# Shaping a minibinder for the molybdopterin synthase sulfur carrier subunit

The starting design is a helical minibinder of 91 residues: DYQREALRAMADLPPEQAARYLRSLASPTREERDAAREEYERRTGRRVSRAQQMRLFFGLDELYEEFARANPGGSLLEFAADLVRRGRALQ

Its target is the molybdopterin synthase sulfur carrier subunit from the Terrabacteria group: MPVLHIPPLMRDLTGGRPQVRVRGQTVGEAIEALDAAYPGTKARLCEGERLAPGLAVAVDGRRAAQGLHTPLGEESEVRFLPAVAGG

Backbone model:
């Protein structure tokens, strides 16, 4: 199952857990599963069907240009980070 | 980079206002985050887009990890006061 790394200031939403294992074949599906377990997490990470403004995602250490549509493997590590400055 | 930007952003706030802003930045409620951004803009005269607010969040997130490690049991207000002091020192 993919592992979602939870930002420290957001961990109140996940009961203090720094990491949450969820099902999902894409980043978007993983966030849906996260929100089902911890309501409010999707609203913080997404706006509509996109990542929130200024939010980027990295999968297995590489920034993922496909955002929510980025494929996930069985052991994928998902991290949230700021989008590139200067935009 | 984001840490320094976050410190500058907090420098113009009283500690109690900075603490309220910090709490609102973590809120799952978009209305609370938007209201906090608008209050910040009104108080400081600085314009902040939603994307800039997200970058601010991550800078603060990194600073919080450092603070919490060094100050077990430290409050959000104590963290906010530290941020404001450090941000003012950069100016």
């Amino acid at each position: 199952m993919p592992v979602l790394h939870i930002p420290p200031l957001m961990r109140d939403l996940t009961g203090g857990r720094p990491q949450v294992r969820v099902r999902g074949q894409t980043v978007g599906e993983a966030i849906e599963a996260l929100d089902a377990a911890y309501p409010g997490t999707k609203a913080r990470l997404c706006e509509g069907e996109r990542l929130a403004p200024g939010l980027a995602v990295a999968v297995d250490g590489r920034r993922a240009a496909q955002g929510l549509h980025t494929p996930l493997g069985e052991e994928s590590e998902v991290r949230f980070l700021p989008a590139v400055a200067g935009g | 980079d984001y840490q320094r930007e976050a410190l500058r952003a907090m420098a113009d706030l009283p500690p109690e206002q900075a603490a309220r802003y910090l709490r609102s930045l973590a809120s799952p409620t978009r209305e609370e985050r938007d209201a906090a951004r608008e209050e910040y803009e009104r108080r400081t005269g600085r314009r902040v887009s939603r994307a800039q607010q997200m970058r601010l969040f991550f800078g603060l997130d990194e600073l919080y990890e450092e603070f919490a490690r060094a100050n077990p049991g430290g409050s959000l207000l104590e963290f906010a006061a530290d941020l404001v002091r450090r941000g003012r020192a950069l100016q």

The binder's fourth helix supplies most of the interface. Its Met54 and Phe58 cover a largely nonpolar patch around target Leu55, while its Phe57, Asp61, Tyr64 and Glu65 line the target's Pro7–Leu9 loop. Binder Arg30 and Arg50 form salt bridges with target Glu47. All structures and outcomes here are computed predictions, untested by experiment.

## Phe58→Leu and Glu65→Ser

What happens with Phe58→Leu and Glu65→Ser, both in helix 4?

Result: A large predicted gain, and both are carried forward. Leu58 gives up target Phe80 but keeps Leu55, Leu81 and Pro82, suggesting that a smaller hydrophobic group suffices. Ser65 largely releases target Pro8, which binder Tyr64 now reaches. Either substitution could be responsible.

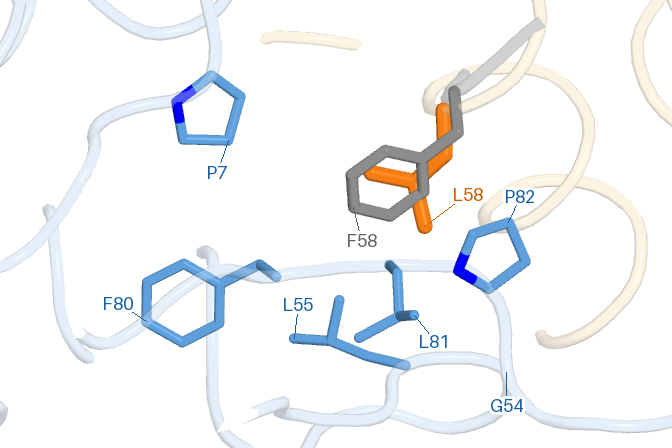
Phe58→Leu, with the old side chain gray, the new one orange, and target residues including Leu55, Phe80 and Pro82 blue. Each close-up shows one of several predicted models, with close polar atoms joined by dashes; the text goes by what most predictions agree on, which may be fewer bonds.

## Met54→Phe and Phe57→Trp

How do Met54→Phe and Phe57→Trp fare in the same helix?

Result: Predicted affinity is far lower than for the best design so far. Met54 lies against target Gly54 and Leu55, and Phe57 against target Leu9 and Arg44. Larger rings may not fit, though the mutant has no reliable placement to show this.

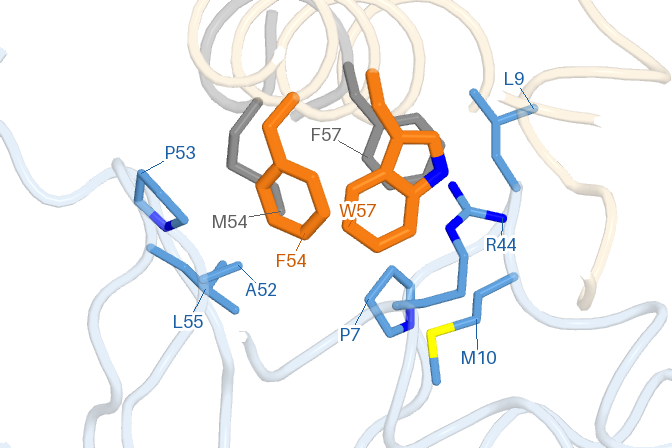
Met54→Phe and Phe57→Trp near target Leu9, Arg44 and Leu55.

## Phe57→Asp and Leu58→Gln

What about the polar pair Phe57→Asp and Leu58→Gln?

Result: The mutant ranks far worse, and its binding mode is uncertain. The original side chains cover target Leu9, Leu55 and Leu81. Burying polar groups there probably costs hydration without supplying compensating hydrogen bonds.

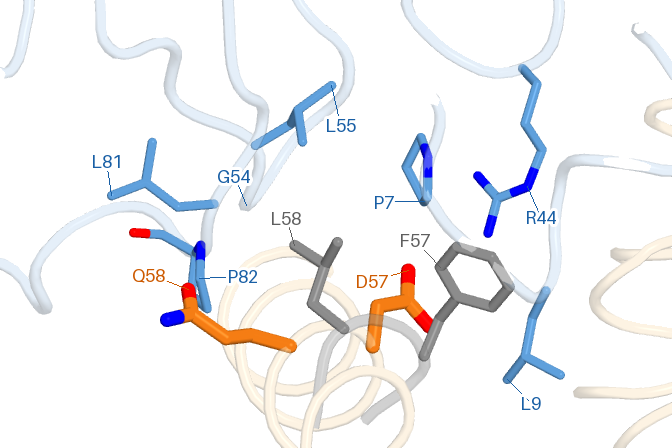
Phe57→Asp and Leu58→Gln overlaid on the earlier pose, near target Leu9, Leu55 and Leu81.

## Ala51→Asn and Asp61→Met

How does helix 4 respond to Ala51→Asn and Asp61→Met?

Result: A large predicted loss, with no dependable pose. Ala51 touches target Pro53, while Asp61 rests on target Pro7 and Pro8 and hydrogen-bonds to the Leu9 backbone. Methionine is a poor replacement for that polar partner, which may contribute.

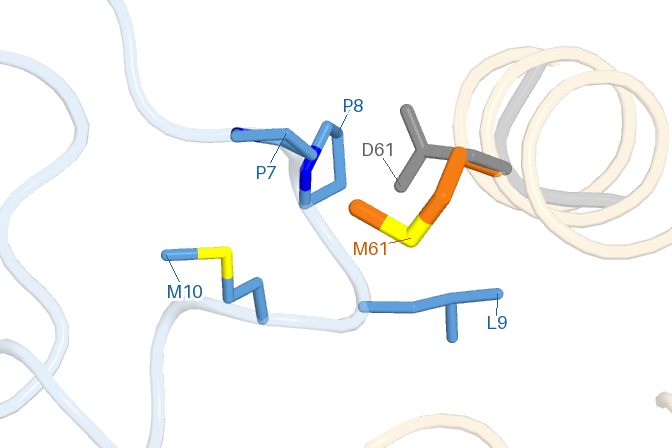
Asp61→Met overlaid on the earlier pose, beside target Pro7, Pro8 and Leu9.

## Arg50→Met and Leu58→Pro

What follows from Arg50→Met and Leu58→Pro?

Result: The pair is computed to be strongly unfavorable, and the binder's position is unresolved. Methionine cannot keep Arg50's salt bridge to target Glu47. Proline may distort helix 4 just where Leu58 meets target Leu55, Leu81 and Pro82.

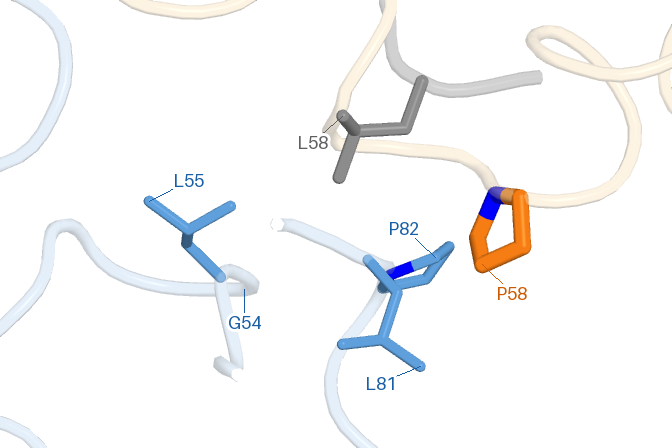
Leu58→Pro overlaid on the earlier pose, near target Leu55, Leu81 and Pro82.

## Phe57→Leu and Tyr64→Phe

Where do Phe57→Leu and Tyr64→Phe leave the design?

Result: Predicted affinity is lower. Leu57 retains target Leu9 but loses Arg44, whose contacts with the rest of the binder also shift. Phe64 meets target Pro8 and Leu9 as tyrosine does, so the missing ring at 57 is the likelier cause.

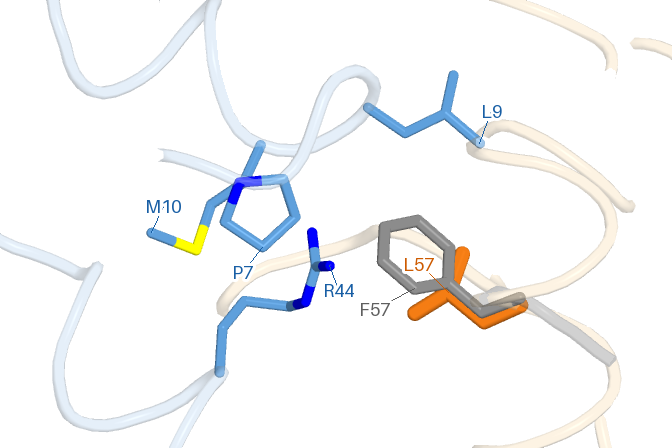
Phe57→Leu with target Leu9 and Arg44.

## Pro28→Trp and Ser65→Val

What do Pro28→Trp, in a binder loop, and Ser65→Val, in helix 4, do?

Result: The mutant ranks worse. Trp28 keeps target Leu13 and trades Gly40 for Met10 and Arg44, while position 65 still only grazes target Pro8. The contacts offer no clear explanation, though proline's rigidity may matter to the loop.

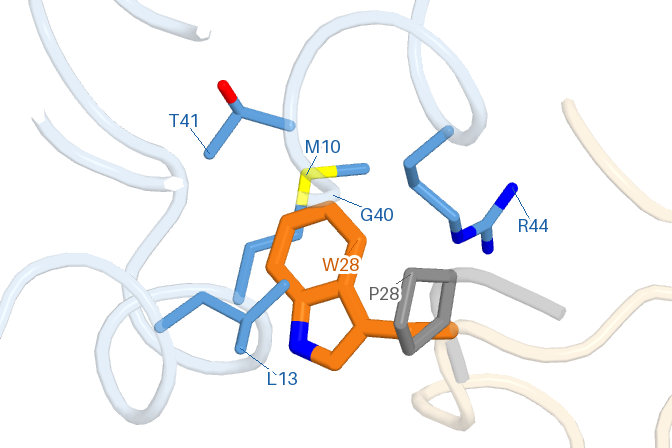
Pro28→Trp among target Met10, Leu13, Gly40 and Arg44.

## Arg33→Gln and Met54→Leu

How does Arg33→Gln, in helix 3, combine with Met54→Leu?

Result: A large predicted loss, with no trustworthy placement. Glutamine removes a like charge near target Arg44, but Arg33 also lies against that residue. Branched leucine may follow target Gly54 and Leu55 less closely than flexible methionine does.

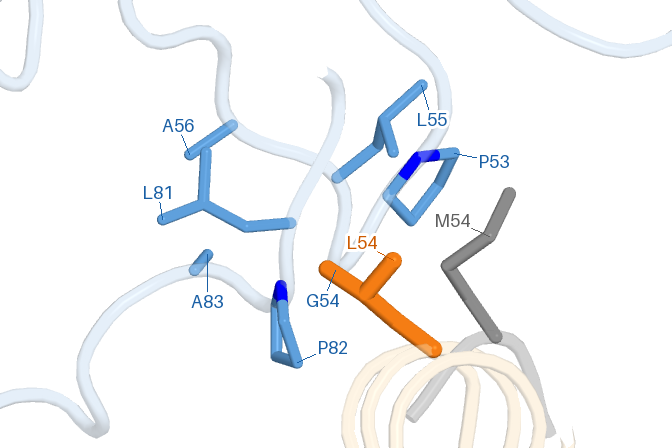
Met54→Leu overlaid on the earlier pose, near target Gly54 and Leu55.

## Ala51→Val and Met54→Gln

What comes of Ala51→Val and Met54→Gln, a helical turn apart?

Result: The pair is computed to be unfavorable. Position 51 shifts from target Pro53 to Gly54, and Gln54 keeps methionine's contacts while adding a hydrogen bond to target Arg44. However, binder Asp61 loses its bond to target Leu9, and binder Tyr64 loses that leucine too, perhaps outweighing the new contacts.

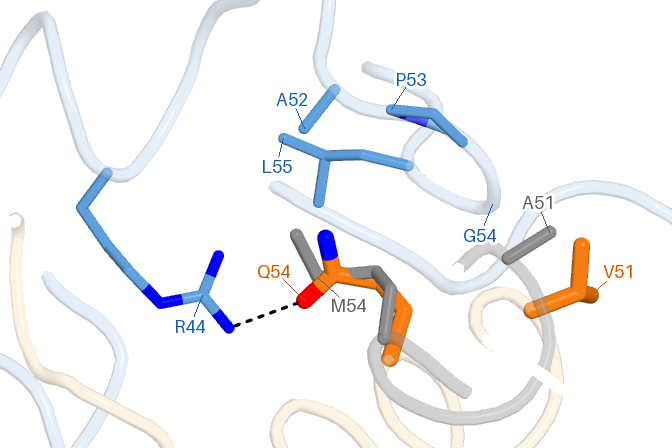
Met54→Gln and Ala51→Val with target Arg44, Pro53, Gly54 and Leu55.

## Leu25→Arg and Phe57→Met

What is the effect of Leu25→Arg, in helix 2, with Phe57→Met?

Result: Predicted affinity is much lower, and the arrangement is uncertain. Leu25's backbone hydrogen-bonds to target Arg44, so arginine here might introduce repulsion. Methionine also lacks the flat face that Phe57 offers target Leu9 and Arg44.

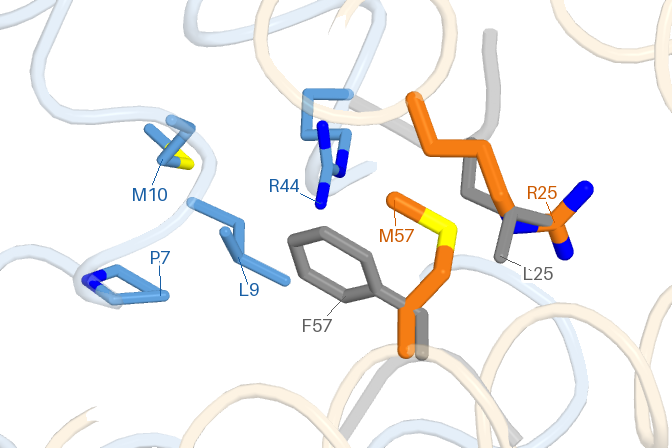
Phe57→Met and Leu25→Arg near target Leu9 and Arg44.

## Met54→Leu and Leu60→Phe

How does Met54→Leu fare alongside Leu60→Phe in helix 4?

Result: The mutant ranks far worse and cannot be placed reliably. Leu60 only brushes target Leu9, and a ring might crowd it. A poorer fit of binder Leu54 against target Gly54 and Leu55 is also plausible.

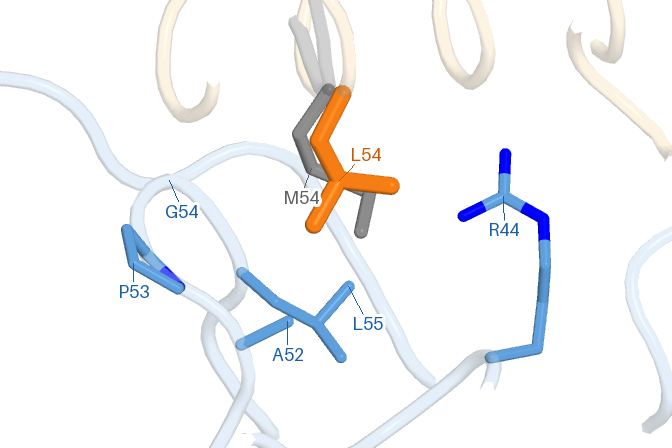
Met54→Leu beside target Pro53, Gly54 and Leu55.

## Ala26→Glu and Asp61→Phe

What about Ala26→Glu, in helix 2, with Asp61→Phe?

Result: A large predicted loss, with no settled binding mode. Ala26 sits at the fringe of target Leu9, Leu13 and Arg44, where glutamate may lack room. Phenylalanine's side chain cannot reproduce Asp61's hydrogen bond to the target backbone.

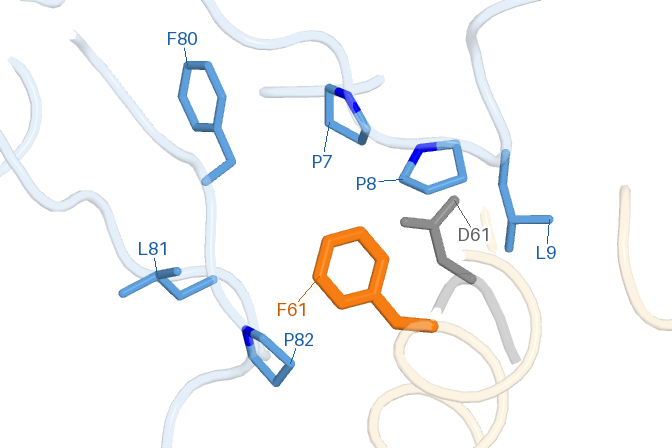
Asp61→Phe beside target Pro7, Pro8 and Leu9.

## Ala26→Leu and Met54→Leu

Where does Ala26→Leu paired with Met54→Leu rank?

Result: It ranks far worse, with an uncertain pose. Leu26 adds bulk where alanine only skims the target. Met54→Leu recurs in large losses with different partners, suggesting a poor match to target Gly54 and Leu55, although it is not tested alone.

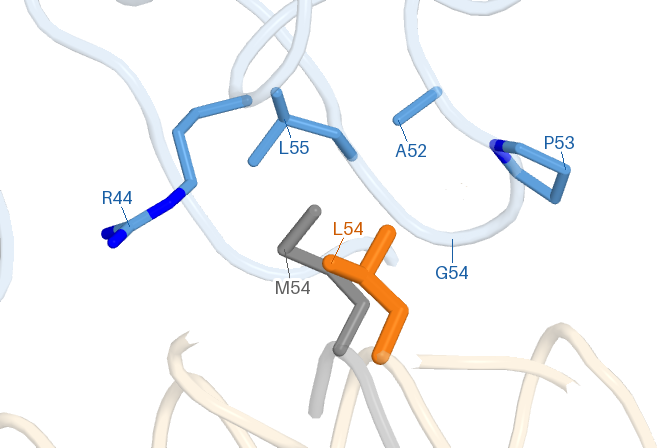
Met54→Leu with target Arg44, Gly54 and Leu55.

## Arg50→Gln and Asp61→Pro

How does helix 4 take Arg50→Gln and Asp61→Pro?

Result: They are computed to be strongly unfavorable, and no reliable complex emerges. Glutamine lacks the charge that pairs with target Glu47. Proline removes the side chain bonding to target Leu9 and may bend the helix.

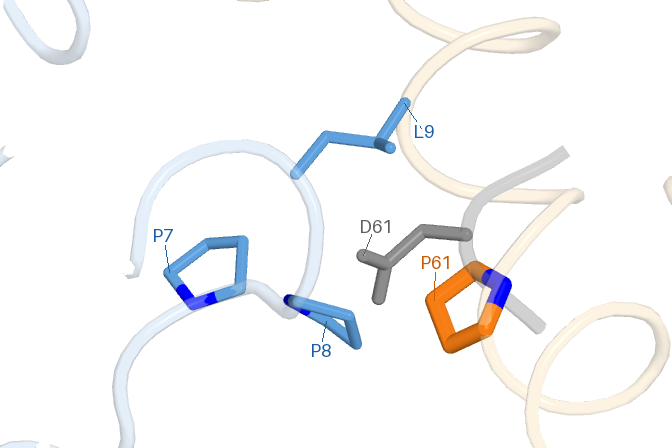
Asp61→Pro beside target Pro7, Pro8 and Leu9.

## Arg8→Glu and Asp61→Ser

What follows from Arg8→Glu, in helix 1, and Asp61→Ser?

Result: Predicted affinity is far higher, and both join the best design so far. Ser61 keeps the backbone hydrogen bond to target Leu9 and nestles against Pro7, Pro8 and Leu9, while binder Phe57 gains target Met10. A small, neutral hydroxyl is probably easier to bury here than a carboxylate. Position 8 makes no lasting target contact before or after, but could contribute indirectly.

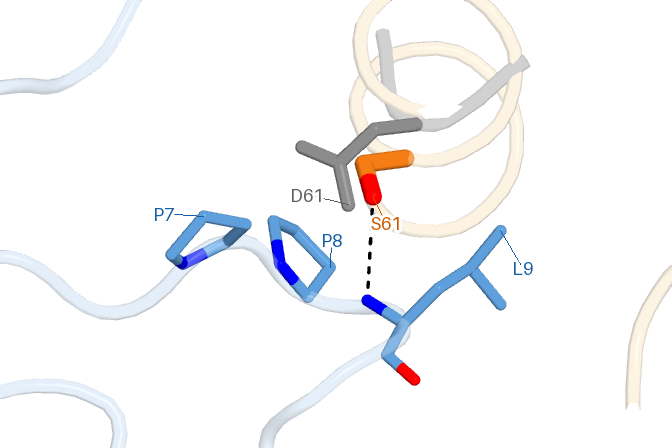
Asp61→Ser beside target Pro7, Pro8 and Leu9.

## Ala51→Thr and Leu60→Ala

What do Ala51→Thr and Leu60→Ala do to this design?

Result: A predicted gain, and both are kept. Position 51 moves from target Pro53 to Gly54, position 60 still only grazes target Leu9, and binder Arg55 loses contact with target Pro82. These changes do not readily explain the improvement.

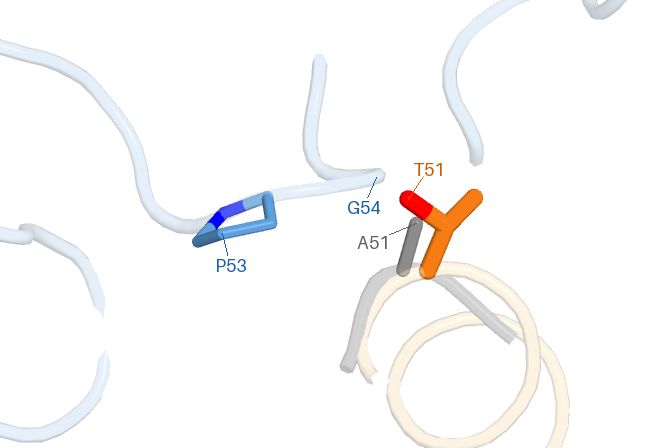
Ala51→Thr with target Pro53 and Gly54.

## Thr51→Val and Ala60→Pro

How do Thr51→Val and Ala60→Pro compare at those same positions?

Result: The mutant ranks far worse than the best design so far, and its placement is unclear. Valine preserves threonine's shape beside target Gly54 but drops the hydroxyl. Proline may be the greater disturbance, interrupting the helix's backbone hydrogen bonds next to binder Ser61.

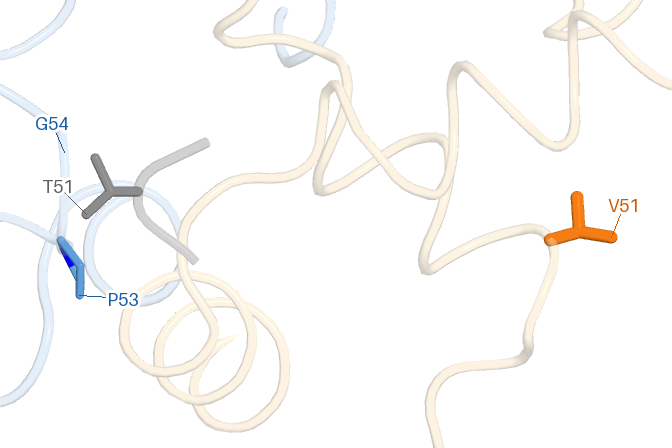
Thr51→Val overlaid on the earlier pose, near target Pro53 and Gly54.

## Pro28→Tyr and Ser61→Trp

What happens with Pro28→Tyr and Ser61→Trp?

Result: A large predicted loss, with no dependable pose. Tyrosine replaces a compact proline lying against target Leu13 and Gly40. Tryptophan removes the hydroxyl at the target's Pro7–Leu9 loop and probably overfills that site.

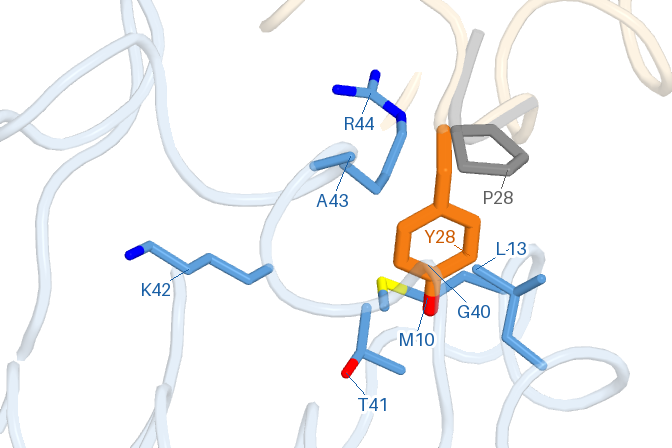
Pro28→Tyr overlaid on the earlier pose, near target Leu13, Gly40 and Arg44.

## What does this target want from a binder?

The best design overall ranks far better than the start and has a confidently predicted interface. It carries Arg8→Glu, Ala51→Thr, Phe58→Leu, Leu60→Ala, Asp61→Ser and Glu65→Ser.

Its sequence is: DYQREALEAMADLPPEQAARYLRSLASPTREERDAAREEYERRTGRRVSRTQQMRLFLGASELYSEFARANPGGSLLEFAADLVRRGRALQ

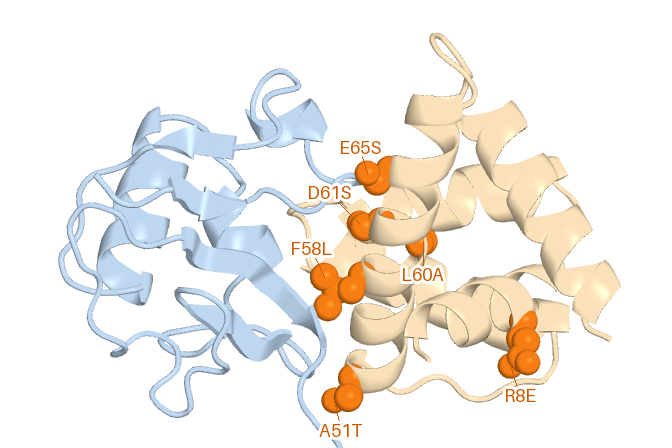
The whole final complex, with the target pale blue, the binder pale orange, and side chains that differ from the start as orange spheres.

The predictions favor an unbroken helix with a closely fitted hydrophobic face. On the binder, that means flexible Met54 against target Gly54 and Leu55, aromatic Phe57 against target Pro7, Leu9, Met10 and Arg44, and Leu58 against target Leu55, Leu81 and Pro82. They favor a small, neutral side chain at binder position 61 that hydrogen-bonds to the target's Leu9 backbone, with binder Tyr64 covering the same loop.

Around this core, the favored binder keeps Arg30 and Arg50 paired with target Glu47, Pro28 against target Leu13 and Gly40, Thr51 beside target Gly54, and its Leu25 backbone bonded to target Arg44.

Because the substitutions come in pairs, preferences at single positions remain inferences. With that limit, the predictions disfavor proline within helix 4, bulky side chains at 28 or 61, polar replacements at 57 and 58, and giving up Arg50, Met54 or Phe57.